The target is a DUF402 domain-containing protein from a Chloroflexota bacterium.

Target sequence: MALRCVWTAIKPFAVGDFRLEQGDVMIECYYLAEWFNIFAIYSPQGTLKGWYCNITEPPTLTEEEIRWRDLALDLLILPDGREILLDEDEFEVLPLSPESRSRALEALARLREWHAERRFPFNEGLNGETIS

Starting binder sequence: GETAEQDGNRLTFRFRDDEDEEGTEYEVEVIFEDGEDEVETFMRMLALLAKRHPRVARRLLQMYLRFLANQ

The predicted pose of the binder on its target:
């Protein structure tokens, strides 16, 4: 599932050359069976700025609520191909079972594989192309 | 206008949020995998979306129910 919306959060965010700014467009991709989601981020003019990937447990549905757990591990992928792992120290101290920790690391490896293979959404906006 | 279209395993919604001050346009694409229960899968995807985008999730539910009614 992909959701395109204008970024409306007011908190600026920067890692190296990556900056999330007011008016940026996000295409948010959610997956039921993967331990991640992927946000493809474009300038207001449609130029790719990068992909922000969150490592998270899949949702668990109960009668009272839907639950998911953010695992505090994020992968930032830049248009030039660099991959920047964020909040690794926060991830290391989470009280996770060995199985959940293994699944999170597998999800990270799968993200890197999808990127290397240029699977959607990593196949868009390359070489200066704009979304339309 | 709003649309909901399915082509094979790909279900696409397009709509505008007129209550948003900027009139944000949305395109939401759900890709089902082989053997999935599409209704159950869509409802689970809505639950994920509702955490971050509750108005969009509500709108998508309405559009999906109309889509199913027109099958």
């Amino acid at each position: 599932m992909a959701l395109r919306c204008v970024w409306t959060a007011i908190k600026p965010f920067a890692v190296g050359d990556f900056r999330l700014e007011q008016g940026d467009v996000m295409i948010e991709c959610y997956y039921l069976a993967e331990w991640f989601n992927i946000f493809a981020i474009y300038s207001p003019q449609g130029t790719l700025k990068g992909w922000y990937c969150n490592i998270t447990e899949p949702p668990t549905l109960t009668e009272e609520e839907i639950r998911w757990r953010d695992l505090a591990l994020d992968l930032l992928i830049l248009p030039d191909g660099r991959e920047i792992l964020l909040d690794e120290d926060e991830f290391e101290v989470l009280p996770l079972s060995p199985e959940s920790r293994s699944r999170a690391l597998e999800a990270l490896a799968r993200l890197r594989e999808w990127h290397a293979e240029r699977r959607f959404p990593f196949n868009e906006g390359l070489n200066g192309e704009t979304i339309s | 206008g709003e649309t909901a279209e399915q082509d094979g395993n790909r279900l696409t919604f397009r709509f505008r949020d007129d209550e948003d001050e900027e009139g944000t346009e949305y395109e939401v694409e759900v890709i089902f995998e082989d053997g999935e229960d599409e209704v159950e899968t869509f409802m689970r995807m809505l639950a994920l979306l509702a955490k971050r985008h509750p108005r969009v999730a509500r709108r998508l539910l309405q559009m999906y129910l109309r889509f199913l009614a027109n099958q």

All structures and binding outcomes here are computed predictions, not measurements.

## Trial 1

What happens to the starting binder with phenylalanine in place of Glu22 and glutamine in place of Lys51?

Prediction: The variant ranks higher and becomes the template, the best design so far and the basis for further mutations. The starting binder cannot be placed reliably on the target. Now loop residue Phe22 lies against the target's Gln22, and Gln51, in the binder's first helix, rests on the target's Trp68. Uncharged side chains may bury more easily here, though either mutation could be responsible.

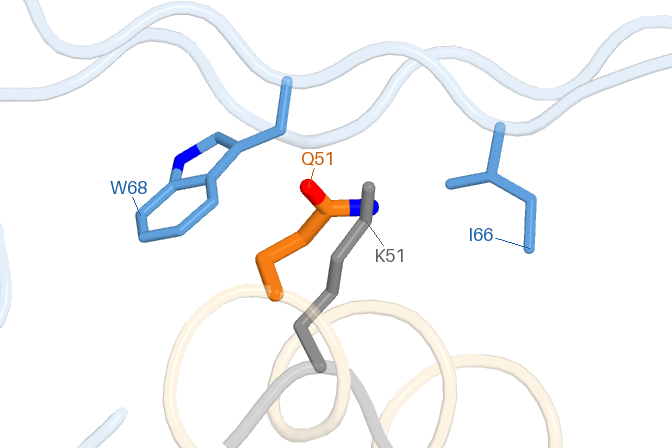
Glutamine in place of Lys51 near the target's Ile66 and Trp68, with the old side chain gray, the new one orange and target residues blue. Throughout, dashed lines are the polar contacts of just the one model drawn; the text goes by what most predictions agree on, which may be fewer bonds.

## Trial 2

How does the template fare with valine in place of Phe22 and aspartate in place of Glu29?

Prediction: The ranking is about the same, so the template stays. Val22 only grazes the target's Thr8. Asp29, in the binder's third strand, keeps the backbone hydrogen bond to the target's Arg4 and adds a salt bridge to it. Losses elsewhere may offset that gain: binder Glu27 no longer bonds to target Val6, and binder Val30 leaves target Leu3.

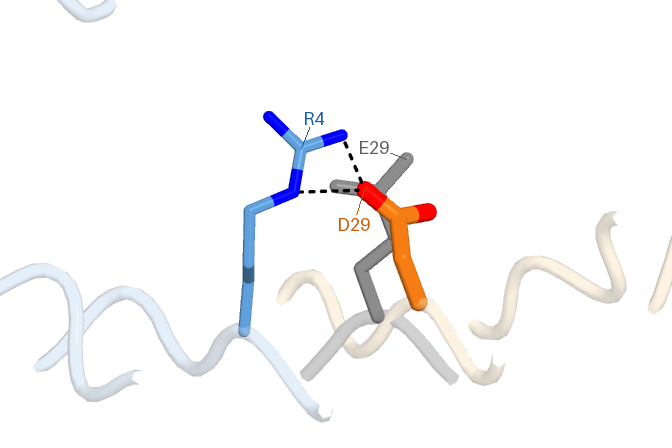
Aspartate in place of Glu29, with the target's Arg4.

## Trial 3

What if valine in place of Phe22 comes with asparagine in place of Glu25?

Prediction: This variant scores level with the template and is not kept. Neither new residue holds a lasting contact, whereas Phe22 met the target's Gln22 and Glu25 brushed its Trp7 and Thr8. Both contacts appear dispensable in this template.

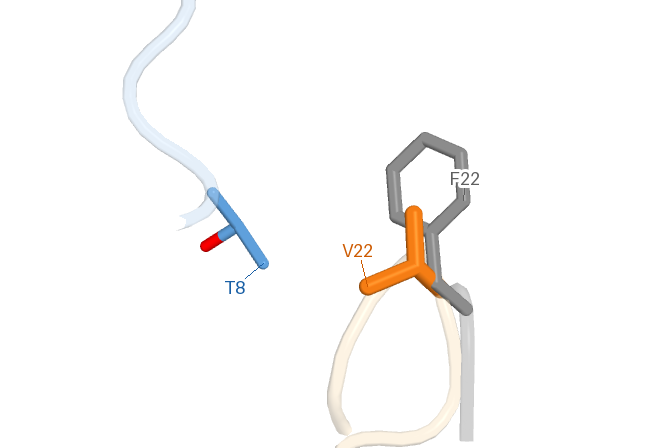
Valine in place of Phe22 near the target's Thr8, with the old binder laid onto the new pose.

## Trial 4

What follows from isoleucine in place of Leu48 and glutamate in place of Arg52?

Prediction: The design is predicted to bind worse, and its position becomes uncertain. In the template's helix, Leu48 sits against the target's Tyr30 and Pro59, while Arg52 lies on its Phe39 and hydrogen-bonds to its Asn54. Isoleucine branches closer to the backbone and may fit less well, and a short, acidic glutamate probably covers an aromatic ring poorly.

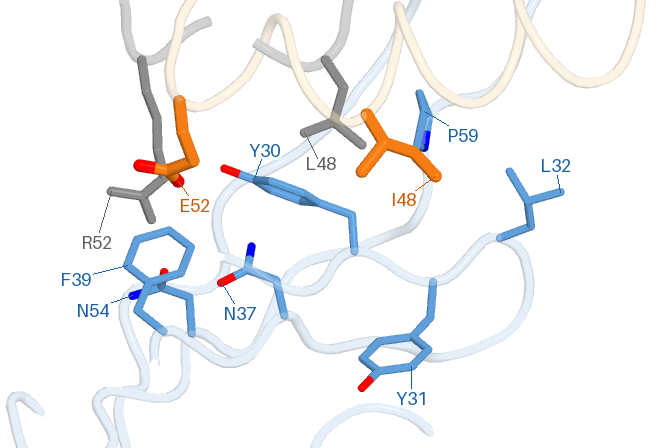
Isoleucine in place of Leu48 and glutamate in place of Arg52, with target residues including Tyr30, Phe39, Asn54 and Pro59.

## Trial 5

Where does the binder rank with glutamine in place of Glu27 and threonine in place of Glu33?

Prediction: It ranks lower, with no dependable placement. The template's Glu27 pairs its backbone with the target's Val6, and loop residue Glu33 touches the target's Met1 and hydrogen-bonds to its backbone. Threonine may be too short for that bond. Glutamine could still pair through its backbone, so the contacts suggest no cost for that mutation.

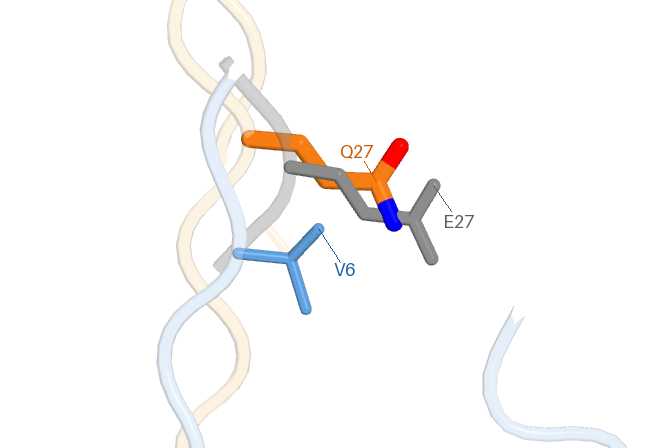
Glutamine in place of Glu27, with the target's Val6.

## Trial 6

What is the effect of asparagine in place of Glu29 and aspartate in place of Thr41?

Prediction: The ranking hardly moves, and the template is retained. The binder does shift: position 29 now pairs with the target's Ala2 instead of Arg4, and Glu27 with Arg4 instead of Val6. In the helix, Asp41 leans on the target's Leu32, which Thr41 only skimmed. The strand seems able to slide by two residues, trading one set of backbone bonds for another.

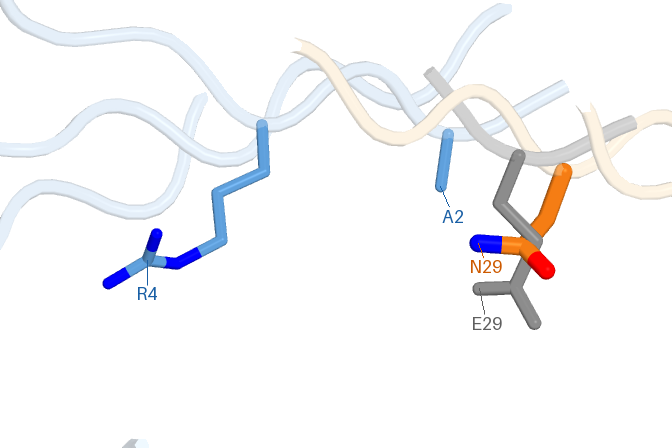
Asparagine in place of Glu29, with the target's Ala2 and Arg4.

## Trial 7

How does the design respond to phenylalanine in place of Leu49 and leucine in place of His53?

Prediction: It scores far below the template, and no reliable complex emerges. Helix residue Leu49 had rested on the target's Tyr30, while His53, in the following loop, touched the target's Trp7 and hydrogen-bonded to its Glu28. Leucine cannot make that bond and may leave the acid without a partner. Phenylalanine may also crowd Tyr30.

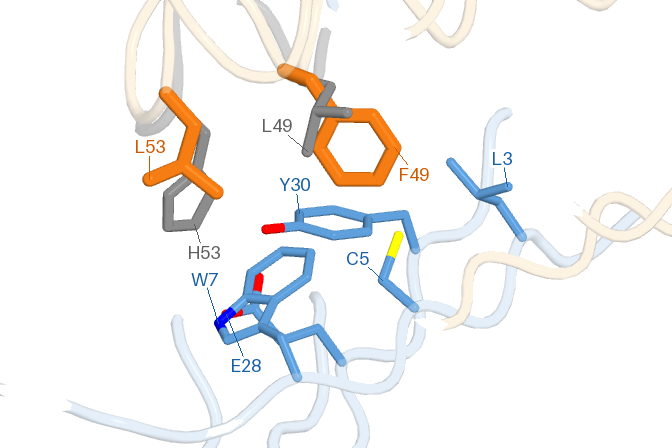
Phenylalanine in place of Leu49 and leucine in place of His53, laid onto the earlier pose near the target's Trp7, Glu28 and Tyr30.

## Trial 8

What comes of tryptophan in place of Val30 and glutamine in place of Met45?

Prediction: Predicted binding is worse, and the arrangement is left unresolved. The template's Val30 and Met45 both meet the target's Leu3, with Met45 also reaching its Met1, Tyr30 and Leu32. Glutamine's polar amide probably suits this greasy patch poorly, and tryptophan may be too large for valine's space.

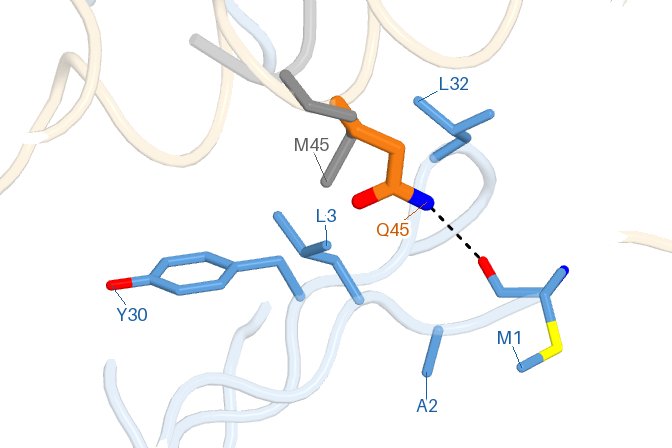
Glutamine in place of Met45, with the target's Met1, Ala2, Leu3, Tyr30 and Leu32.

## Trial 9

What happens with histidine in place of Glu27 and proline in place of Glu29?

Prediction: The variant ranks far lower and cannot be positioned with confidence. Both glutamates made backbone hydrogen bonds, to the target's Val6 and Arg4 respectively. Proline lacks a backbone NH and distorts strands, making it the likelier cause, especially as aspartate and asparagine were tolerated at 29. Histidine's share is unknown.

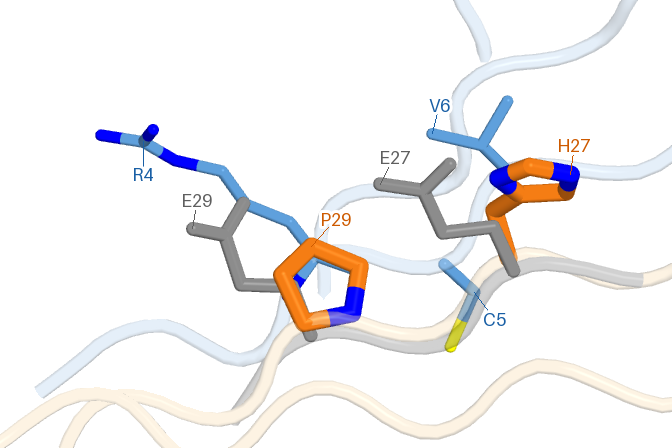
Histidine in place of Glu27 and proline in place of Glu29, laid onto the earlier pose beside the target's Arg4, Cys5 and Val6.

## Trial 10

How do tyrosine in place of Thr24 and histidine in place of Tyr26 affect the design?

Prediction: Together they score below the template, leaving the binding mode unclear. Loop residue Thr24 had only slight contact with the target's Thr8 and Ile10, while strand residue Tyr26 lay against its Trp7. The smaller, more polar histidine may cover Trp7 less well, or tyrosine may disturb the loop.

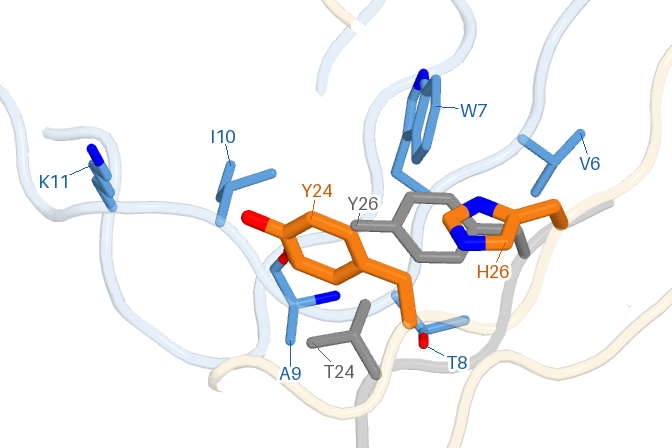
Tyrosine in place of Thr24 and histidine in place of Tyr26, along the target's Val6 to Lys11.

## Trial 11

What results from glutamate in place of Arg44 and tyrosine in place of Leu49?

Prediction: This binder is predicted to bind worse and finds no convincing position. In the template's helix, Arg44 lies against the target's Leu32 and Leu61, and Leu49 against its Tyr30. Glutamate offers those leucines less hydrocarbon than arginine does. A ring at 49 again accompanies a decline, which suggests limited room without proving it.

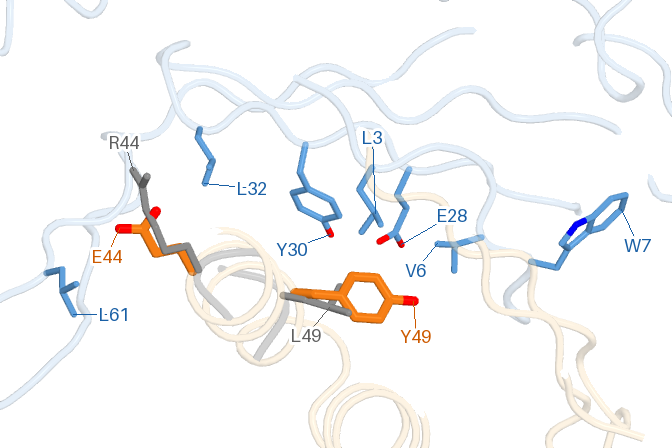
Glutamate in place of Arg44 and tyrosine in place of Leu49, with target residues including Tyr30, Leu32 and Leu61.

## Trial 12

Where do aspartate in place of Glu33 and arginine in place of Glu36 leave the design?

Prediction: It ranks about even with the template, which stays. Asp33 loses the hydrogen bond to the target's Met1 and keeps only a faint contact, and Arg36 gives up the light touch Glu36 had there. These loop contacts seem minor, so the lost bond alone probably does not explain trial 5.

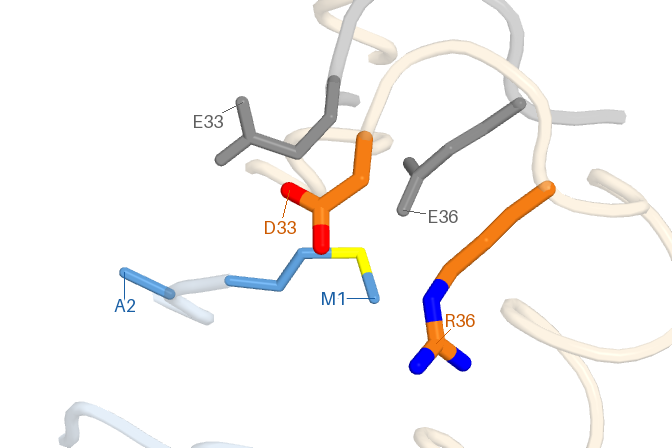
Aspartate in place of Glu33 and arginine in place of Glu36, with the target's Met1 and Ala2.

## Trial 13

What if the binder has tyrosine in place of Thr24 and valine in place of Met45?

Prediction: It ranks lower, and its placement is unreliable. Valine is hydrophobic but probably too short to span the target's Met1, Leu3, Tyr30 and Leu32 as Met45 does, and it is less suited to a helix. However, Tyr24, replacing a marginal contact with the target's Thr8 and Ile10, also appeared in trial 10 and may share the blame.

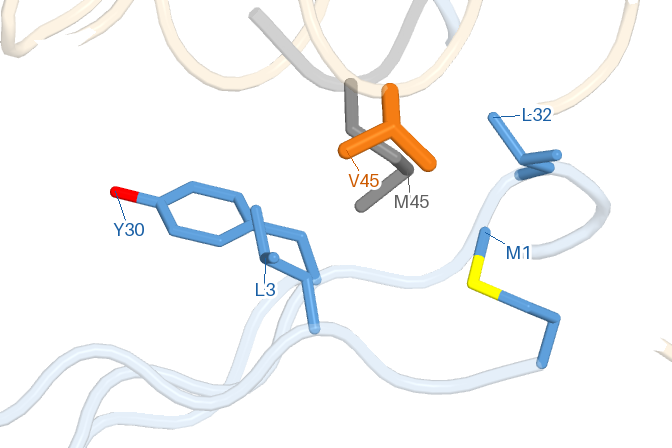
Valine in place of Met45, with the target's Met1, Leu3, Tyr30 and Leu32.

## Trial 14

How does the template fare with leucine in place of Ile31 and phenylalanine in place of Arg52?

Prediction: The variant scores far above it and becomes the new template. Leu31 keeps the same backbone bond to the target's Ala2. Phe52 gives up arginine's hydrogen bond to the target's Asn54 but nestles against Tyr30, Phe39 and Asn54, and binder Ala47 now reaches target Pro59. A ring among these aromatic residues is the likelier source of the gain, though the mutations are not tested separately.

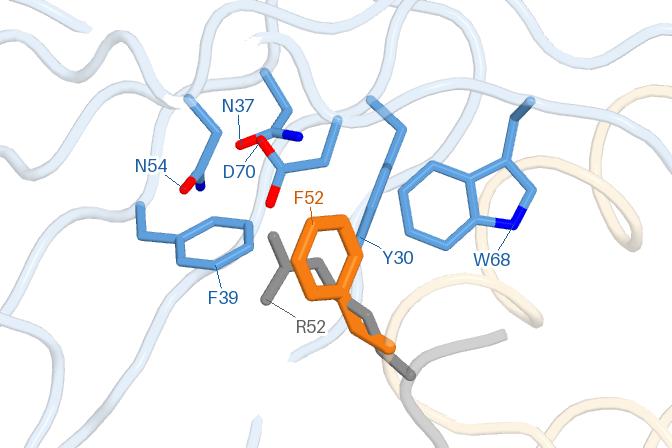
Phenylalanine in place of Arg52, with target residues including Tyr30, Phe39, Asn54 and Trp68.

## Trial 15

What follows from alanine in place of Gly23 and tyrosine in place of Met45?

Prediction: The design is predicted to bind better and takes over as the template. Ala23 touches the target's Trp7, where glycine had no lasting contact. Its neighbor Phe22 trades side-chain contact with the target's Ile10 for a backbone bond to it, and settles against Trp7 and Phe13. Tyr45 keeps methionine's contacts with the target's Ala2, Leu3 and Leu32, and adds contact with Met1 and a hydrogen bond to its backbone. A better-seated loop and a larger helix anchor could both contribute.

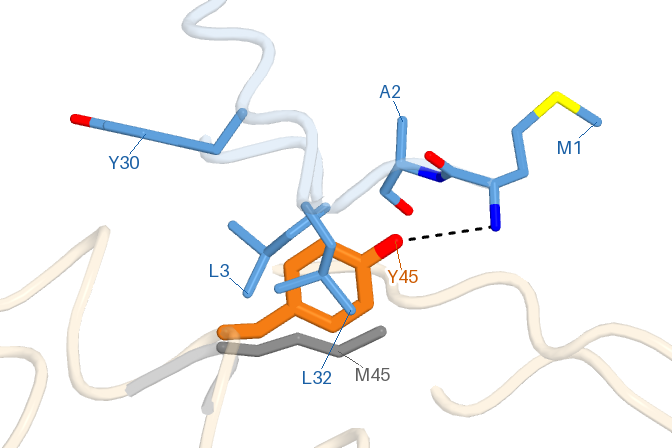
Tyrosine in place of Met45, with the target's Met1, Ala2, Leu3, Tyr30 and Leu32.

## Trial 16

What is the effect of glutamate in place of Asp34 and arginine in place of Phe52?

Prediction: The variant ranks far lower. Loop position 34 has no persistent target contact either way. Arg52 still meets the target's Tyr30 and Phe39, but the binder shifts: Glu27 pairs with target Arg4, and Phe22 loses its hold on target Trp7, Ile10 and Phe13. Together with trial 14, this suggests that phenylalanine at 52 helps seat the whole binder.

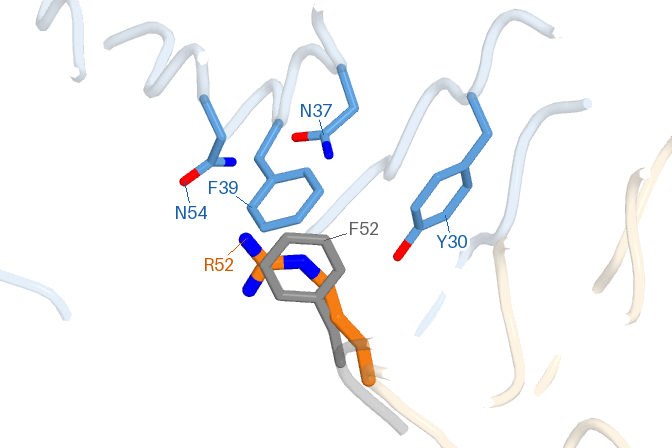
Arginine in place of Phe52, with the target's Tyr30, Asn37, Phe39 and Asn54.

## Trial 17

What happens with arginine in place of Tyr45 and lysine in place of Leu49?

Prediction: The design scores far below the template and has no trustworthy placement. Tyr45 had covered the target's Met1, Ala2, Leu3 and Leu32, and Leu49 its Cys5 and Tyr30. Burying two positive charges against this largely nonpolar surface is probably costly.

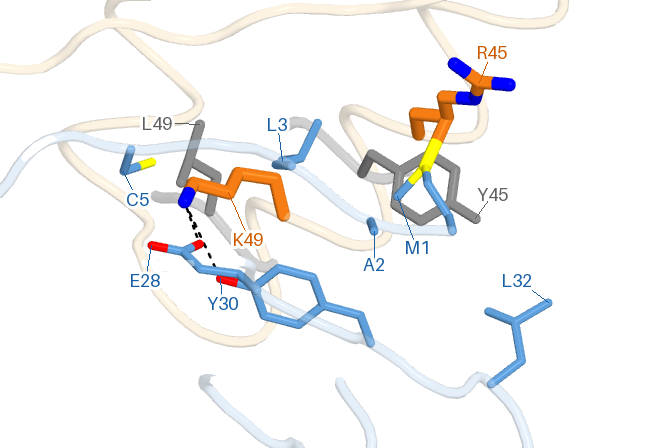
Arginine in place of Tyr45 and lysine in place of Leu49, with target residues including Leu3, Cys5, Tyr30 and Leu32.

## What the target wants

The best design is the template from trial 15, which ranks far higher than the start and has a confidently predicted interface. It carries forward Phe22, Ala23, Leu31, Tyr45, Gln51 and Phe52.

Final binder sequence: GETAEQDGNRLTFRFRDDEDEFATEYEVEVLFEDGEDEVETFMRYLALLAQFHPRVARRLLQMYLRFLANQ

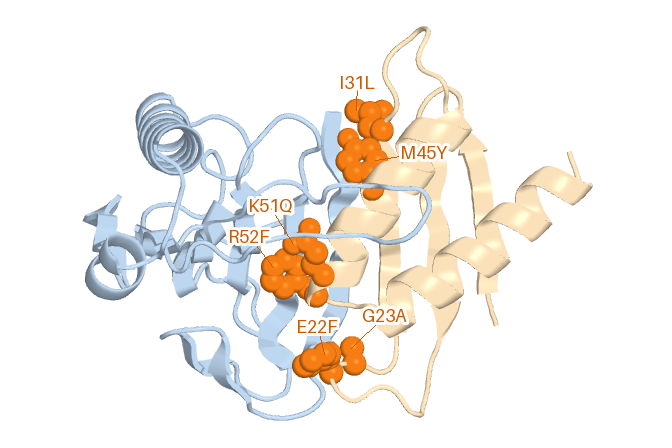
The whole final complex, with the target pale blue, the binder pale orange and side chains that differ from the start as orange spheres.

The predictions favor a binder strand that pairs with the target's first strand, through backbone bonds from positions 27, 29 and 31 to the target's Val6, Arg4 and Ala2. Glutamate, aspartate and asparagine are all tolerated at 29. Nearby, the binder's Val28 and Val30 cover the target's Leu3, while Phe22, Ala23 and Tyr26 gather around its Trp7.

They also favor a largely hydrophobic helix face: phenylalanine at 52 against the target's Tyr30 and Phe39, a large uncharged residue such as tyrosine at 45 over its Leu3 and Leu32, and leucines at 48 and 49 beside its Tyr30. At the edges, the binder's Arg44 meets target Leu32, Gln51 meets Trp68, and His53 hydrogen-bonds to Glu28.

Because every mutation came paired with another, the cautions are inferences. The predictions disfavor proline in the pairing strand, charge at 45, 49 or 52, valine or glutamine at 45, rings at 49, tyrosine at 24 and the loss of His53.